# Design review: a minibinder against a Thermoactinomyces MaoC-like protein

A phenylalanine on one of the target's helices marks this binding site, an aromatic ring among leucines, an arginine and several acidic side chains. The target is a MaoC-like domain-containing protein from Thermoactinomyces, and the binder is a helical miniprotein of 79 residues. However plausible they look, the structures and binding effects described here are all computed, not measured.

Target sequence: MDFGKLVTTGKGWNEIQVGDGIQVKKKVILRDIFAYLGAADDCNPIYLKESYAAQTRYRQVIVPSGLIVSWISALISSELPGPGSVVKEIRLSFPETFHPENEISFSLTVKDKNPADRNITLQVLVTGDARTIAEGEIDVLPPQPLNPMMDNLLDNF

Starting binder: GEEELERELEEVAREQGYNRALVMIAISAYKLLAKLAEKRRESGGGESEEDREIRESSEFFLEQFPPFKEVVMRHLAQR

Co-folded model of the target and the binder:
Amino acid sequence: MDFGKLVTTGKGWNEIQVGDGIQVKKKVILRDIFAYLGAADDCNPIYLKESYAAQTRYRQVIVPSGLIVSWISALISSELPGPGSVVKEIRLSFPETFHPENEISFSLTVKDKNPADRNITLQVLVTGDARTIAEGEIDVLPPQPLNPMMDNLLDNF
Amino acid sequence: GEEELERELEEVAREQGYNRALVMIAISAYKLLAKLAEKRRESGGGESEEDREIRESSEFFLEQFPPFKEVVMRHLAQR
Repeated sequence: MDFGKLVTTGKGWNEIQVGDGIQVKKKVILRDIFAYLGAADDCNPIYLKESYAAQTRYRQVIVPSGLIVSWISALISSELPGPGSVVKEIRLSFPETFHPENEISFSLTVKDKNPADRNITLQVLVTGDARTIAEGEIDVLPPQPLNPMMDNLLDNF
Repeated sequence: GEEELERELEEVAREQGYNRALVMIAISAYKLLAKLAEKRRESGGGESEEDREIRESSEFFLEQFPPFKEVVMRHLAQR
């Protein structure tokens, strides 16, 4: 039978169609922000210091753009195209800021497929509370088929 | 005061090899927990769902960093 079923592989280039998409909602809580700031060693006070944020045009701490990017990347890795995907280029703008403890929605849609490099282009839209938090495009190389010869070798060992 | 808390947290981070963002988060967790404790006293013990999530997030962070937790909890008890 198979013992090597430890890796789920996402959709390859040929399995993806323009218009394929996902929509995911989540609530942004401080636990997520703390994890991001600690992992990135990001000390920007606008993300965490209420007294600092209160003096800015934003009036309250804001959700880090890097955290939003990390969630988009995770959706690419887990959902569309899924495991084995590699982000090649990110082209996002962040028109409006977003505050913690509110719901945010992610929409990723396959906009285009490039036969020359076998990338896909995802249209990205991130919204919350009727605001556009992030928008743009991401180029992704979908997973390639695993090498059949290497797969057979691993199964025999 | 808070200056002493911050100094102690920075010392802990230096000893443990924790980065600066972790110190900043520990200070924030202290301030949030202190504010929420005051808020609960003023409201007769009530806690909104949002305040509960903030408290749990702060506590979850501190559980991952026991040396920070020790400093934070001691200073909270002194209030």

In the starting design, the binder's loop residue Asn19 and helix 2 lie against target Phe34, Leu37, Gly38, Asp41, Cys43 and Leu48. Helix 3 meets target Lys27, Leu30, Arg31, Phe34 and Glu101. Each mutant is built on and compared with the template, meaning the best design so far.

## N19Y, R20K and A21R

I'd call this trio of replacements a heavy loser for predicted binding. In the template, binder Asn19 hydrogen-bonds to the backbone of target Gly38, and the backbone of binder Ala21 hydrogen-bonds to target Asp41. Both also rest against that aspartate, while binder Arg20 only grazes the target.

The mutant cannot be placed on the target with confidence. Tyrosine and arginine may be too bulky where the start of helix 2 approaches so closely, but no single replacement can be blamed. The template stands.

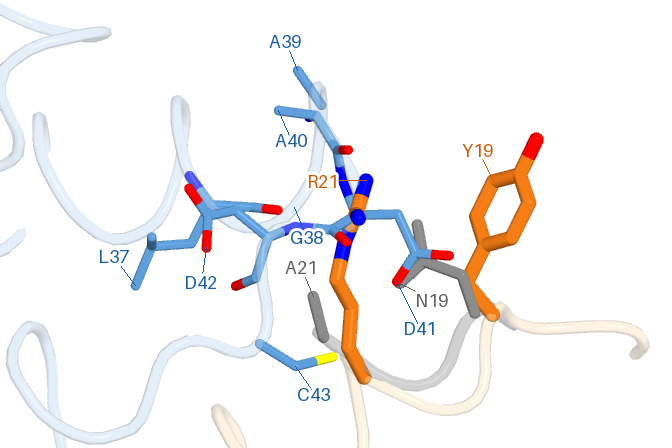
N19Y and A21R laid onto the template's pose near target Gly38 and Asp41, with old side chains in gray, new ones in orange and target residues in blue. Each close-up shows one of several predicted models, with close polar atoms joined by dashes; the text follows the consensus of the predictions, so the two can differ.

## F61W

If I had to sum up the prediction for F61W, it'd be far worse. Binder Phe61, on helix 3, sits against target Phe34, and tryptophan keeps that partner. Elsewhere, binder Leu22 leaves target Gly38, binder Ile54 leaves target Leu30, and binder Glu53 trades its salt bridge with target Lys27 for contact with Ile29. The larger ring probably shifts the way both helices seat. Phe61 stays.

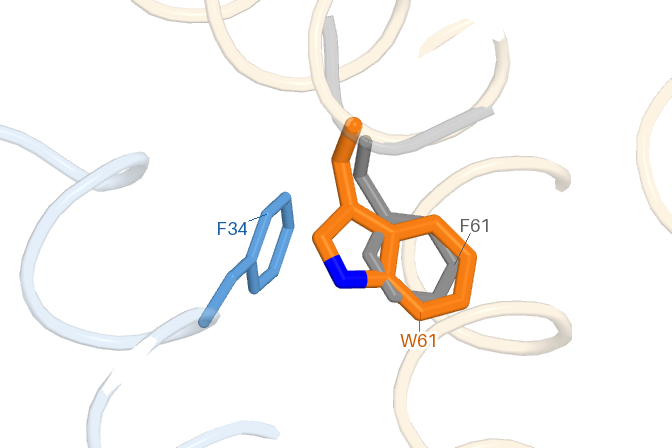
F61W beside target Phe34.

## F60Q

Were the binder to take on F60Q, the expected result would be a large loss of binding. Binder Phe60, on helix 3, lies against target Arg31, and with glutamine there is no dependable bound arrangement. An aromatic face can cover an arginine's aliphatic stem and attract its positive charge, a job that a flexible amide presumably does poorly. The replacement is dropped.

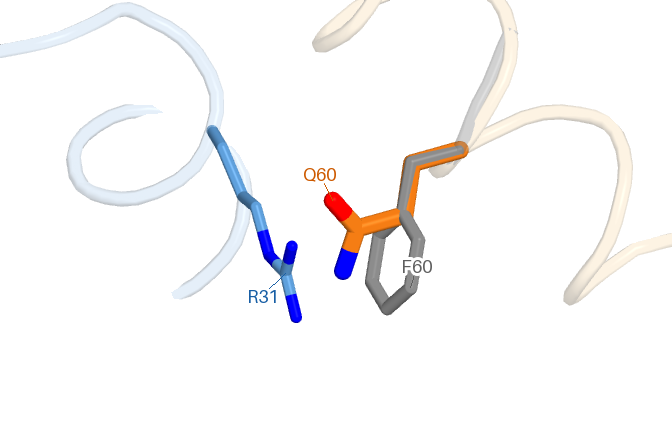
F60Q laid onto the template's pose beside target Arg31.

## F60W

The model says F60W leaves the interface about as strong as before. Tryptophan rests on target Arg31 as phenylalanine does, although binder Ile54 loses touch with target Leu30. Set beside glutamine, this suggests that an aromatic face matters here and that enlarging it adds little. The template keeps Phe60.

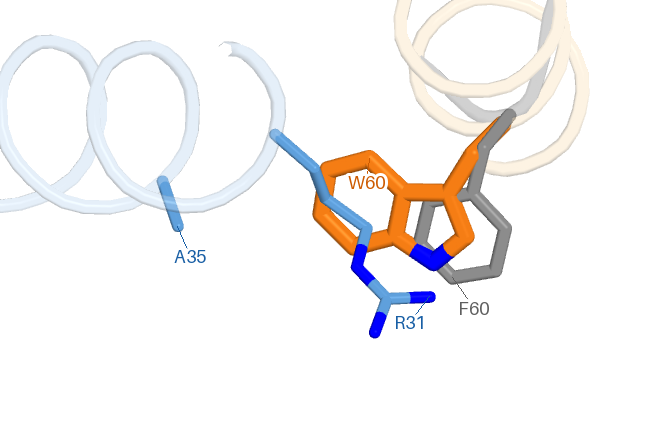
F60W with target Arg31 and Ala35.

## S28T

The S28T mutant gains predicted affinity. Binder Ser28, on helix 2, touches target Leu48, whereas threonine leans on target Phe34. Threonine keeps the hydroxyl and adds a methyl group, which plausibly fills this hydrophobic patch better. S28T is carried forward in the new template.

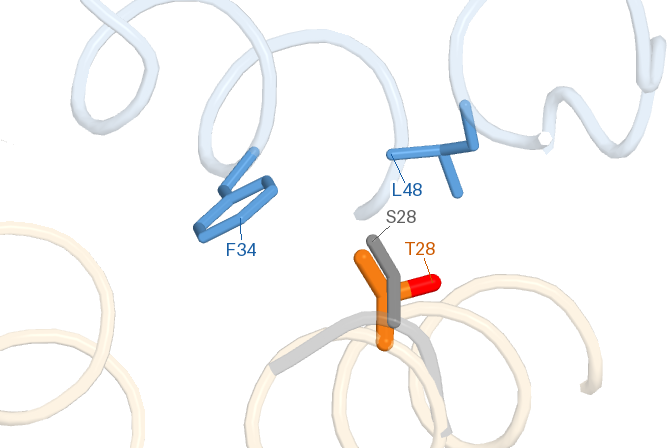
S28T with target Phe34 and Leu48.

## S57G

I'd call S57G a loser by a wide margin for modelled binding. Binder Ser57, on helix 3, fits against target Leu30 and Arg31 and hydrogen-bonds to the Arg31 backbone. Glycine loses that bond and merely brushes target Arg31 and Phe34, while binder Thr28 picks up target Leu48. The missing side chain is the likely cost, perhaps compounded by glycine's tendency to loosen a helix. Ser57 stays.

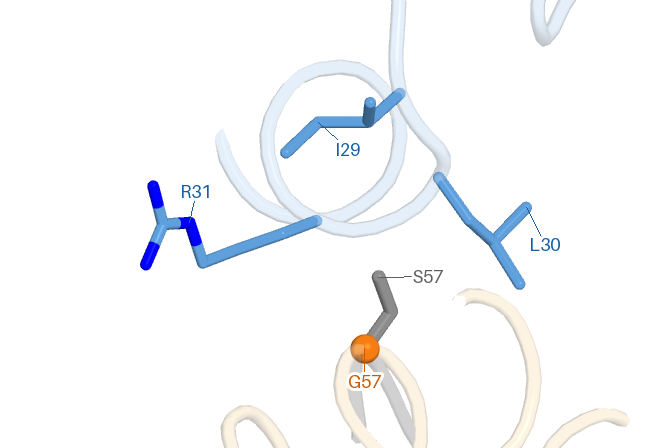
S57G near target Ile29, Leu30 and Arg31.

## E50K

In a word, the prediction for E50K is neutral. In the current template, binder Glu50 on helix 3 hardly reaches target Glu101. Lysine settles against it, and binder Thr28 moves from target Phe34 to Leu48. Reversing the charge near an acid looks attractive, but no salt bridge appears, and a position this peripheral may contribute little. The template is unchanged.

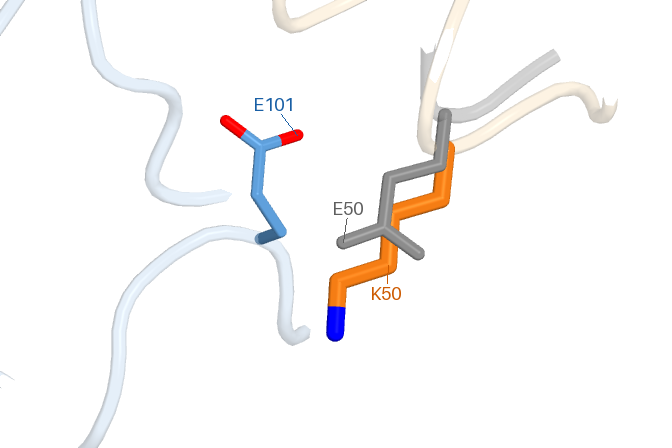
Binder E50K beside target Glu101.

## L22I, I54R and F60L

Were the binder to take on all three, the computed result would be a severe loss of binding. On helix 2, Leu22 lies against target Gly38, which isoleucine only skims. On helix 3, Arg54 keeps the contact of Ile54 with target Leu30, and Leu60 keeps that of Phe60 with target Arg31. Binder Glu50 also comes close to the like charge of target Glu101.

A poorer fit at 22, a charge against a hydrophobic residue at 54 and the missing ring at 60 could each contribute, but this mutant cannot separate them. None is kept.

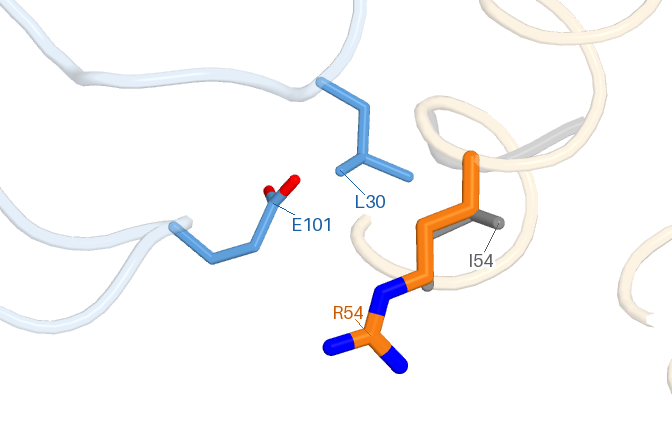
I54R with target Leu30 and Glu101.

## E50H

The model says E50H neither strengthens nor weakens the interface appreciably. Where binder Glu50 makes only glancing contact, histidine rests on target Glu101 and hydrogen-bonds to it. A polar bond at the rim may do little more than replace bonds to water, which would fit the indifference to lysine too. The binder keeps Glu50.

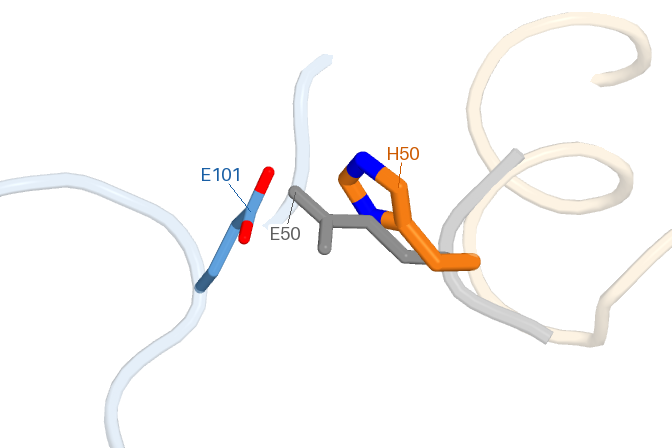
Binder E50H beside target Glu101.

## F60K

The F60K mutant loses a great deal of predicted affinity. The template's ring against target Arg31 gives way to a flexible, positively charged chain, and no reliable docking remains. Repulsion from the arginine may play a part, but uncharged glutamine also fares badly, so the lost aromatic face is the simpler inference. Phe60 stays.

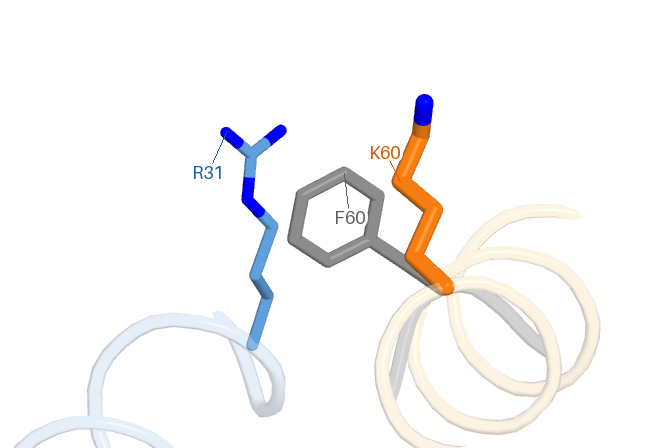
F60K beside target Arg31.

## S57D

I'd call S57D a loser for predicted binding. Aspartate preserves the serine's contact with target Arg31 and the hydrogen bond to its backbone, and even adds a salt bridge to that residue. It no longer touches target Leu30, however. Stripping water from a carboxylate in so close a fit may cost more than the ion pair repays. The template retains serine.

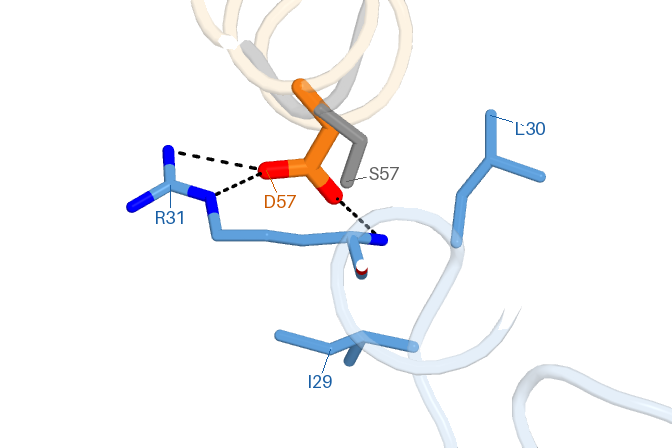
S57D near target Ile29, Leu30 and Arg31.

## V23Y, G46E and M73E

If I had to sum up the computed effect of this set in a word, it'd be better. Binder position 23 is on helix 2, 46 is in a loop and 73 is on helix 4, and none has a lasting contact with the target before or after. Binder Thr28 shifts from target Phe34 to Leu48, but it does so in the neutral E50K mutant as well.

The contacts therefore don't explain the gain, though an effect on the binder's own fold is possible. All three replacements enter the template, with no individual credit.

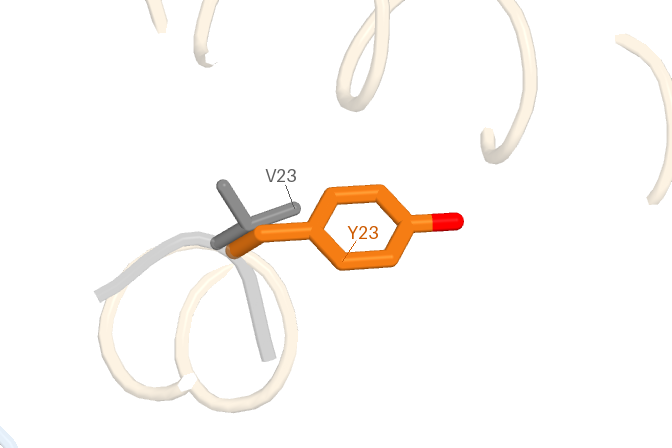
V23Y, with no target residue near enough to be drawn.

## E53S

Were the binder to take on E53S, the predicted result would be an improvement in binding. In this template, binder Glu53 on helix 3 lacks its original salt bridge to target Lys27 and sits near the negative charge of target Glu101. Serine hydrogen-bonds to that glutamate instead. Exchanging a repulsion for a compact hydrogen-bond donor is the likely benefit, and E53S joins the template.

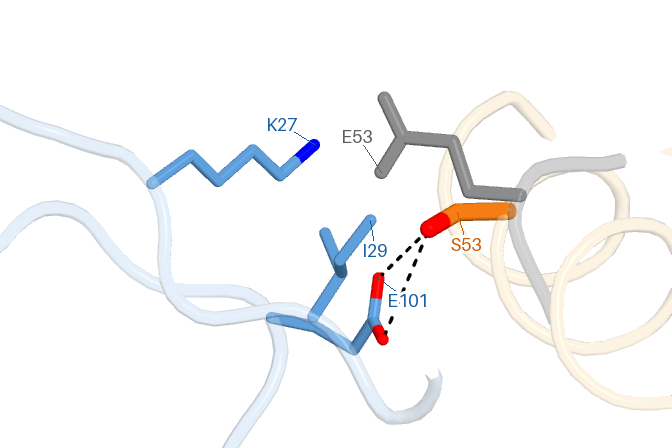
E53S with target Lys27, Ile29 and Glu101.

## T28F, L32R and S53Y

The model says this combination greatly weakens the interface. In the template, binder Thr28 rests on target Leu48 and binder Ser53 bonds to target Glu101. Binder Leu32, on helix 2, lightly touches the target's Leu30, Phe34 and Glu50.

The mutant has no trustworthy placement from which to read new contacts. Large rings in place of small side chains could crowd the interface, and arginine may suit the hydrophobic patch poorly, but the causes cannot be told apart. The template stands.

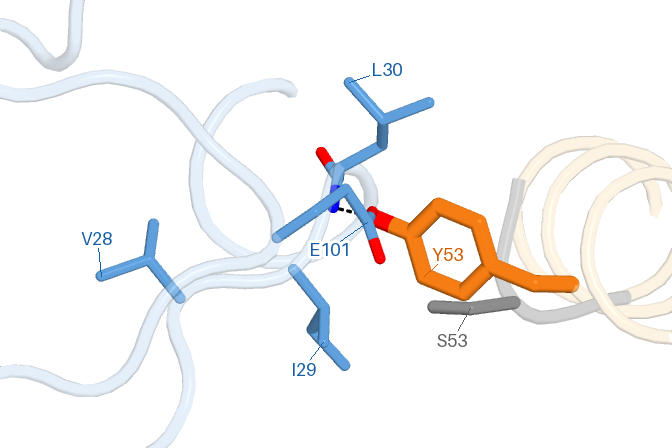
S53Y near target Val28, Ile29, Leu30 and Glu101.

## Q78A

The Q78A mutant roughly keeps its predicted affinity. Binder position 78 lies on helix 4 near the end of the chain, where neither glutamine nor alanine steadily engages the target. Trimming it appears to be of little consequence, and Gln78 stays.

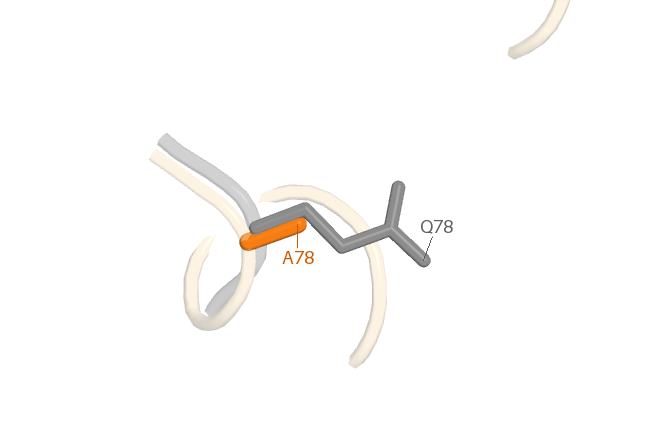
Q78A, with no target residue within drawing range.

## E50K alongside Ser53

I'd call E50K neutral for predicted binding on this template as well. Binder Glu50 now lies against target Glu101, and lysine does the same. With either glutamate or serine at binder position 53, the charge at 50 seems to matter little. The replacement is not adopted.

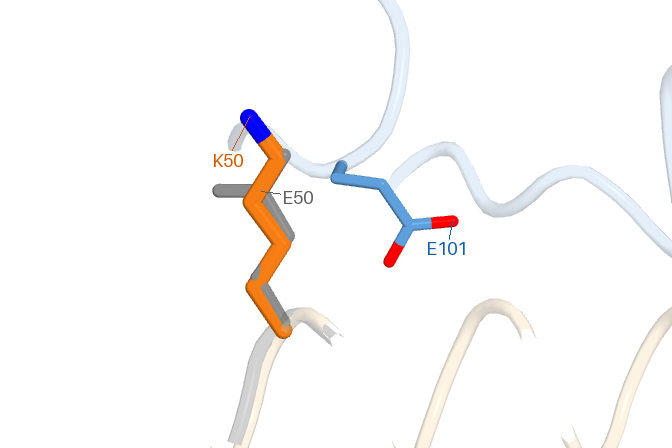
Binder E50K next to target Glu101.

## The resulting design and what the target wants

The best design carries V23Y, S28T, G46E, E53S and M73E. It is predicted to bind far better than the start, with a confidently modelled interface.

Final binder: GEEELERELEEVAREQGYNRALYMIAITAYKLLAKLAEKRRESGGEESEEDRSIRESSEFFLEQFPPFKEVVERHLAQR

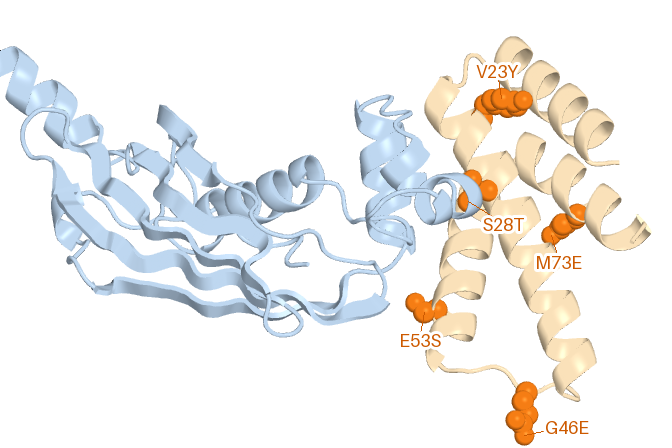
The whole final complex, with the target in pale blue, the binder in pale orange and side chains that differ from the start as orange spheres.

At the entrance to helix 2, the predictions favor keeping binder Asn19 and Ala21, which hydrogen-bond to target Gly38 and Asp41, though they are tested only as a group with Arg20. Binder Arg20 and Met24 meet target Cys43, Leu22 covers target Gly38, and Ile25 spans target Phe34 and Leu48. At binder position 28, threonine is favored over serine, probably for its modest extra hydrophobic bulk, since its partner varies between templates. Binder Lys35 forms a salt bridge with target Glu50, but like Met24 and Ile25 it is untested.

On helix 3, the predictions favor serine at 53 facing target Glu101, and serine at 57 against the backbone of target Arg31. They favor an aromatic ring at 60 on that arginine, and phenylalanine over tryptophan at 61 on target Phe34. Binder Ile54 supplies hydrophobic contact with target Leu30, while binder position 50 accepts glutamate, lysine or histidine about equally.

The predictions argue against glutamate at binder position 53, glycine or aspartate at 57, glutamine or lysine at 60 and tryptophan at 61. With less certainty, because the evidence comes from combined replacements, they also argue against bulky residues at 19, 21, 28 and 53. Overall, they favor small side chains where the helices come close to the target and well-sized rings against its arginine and phenylalanine.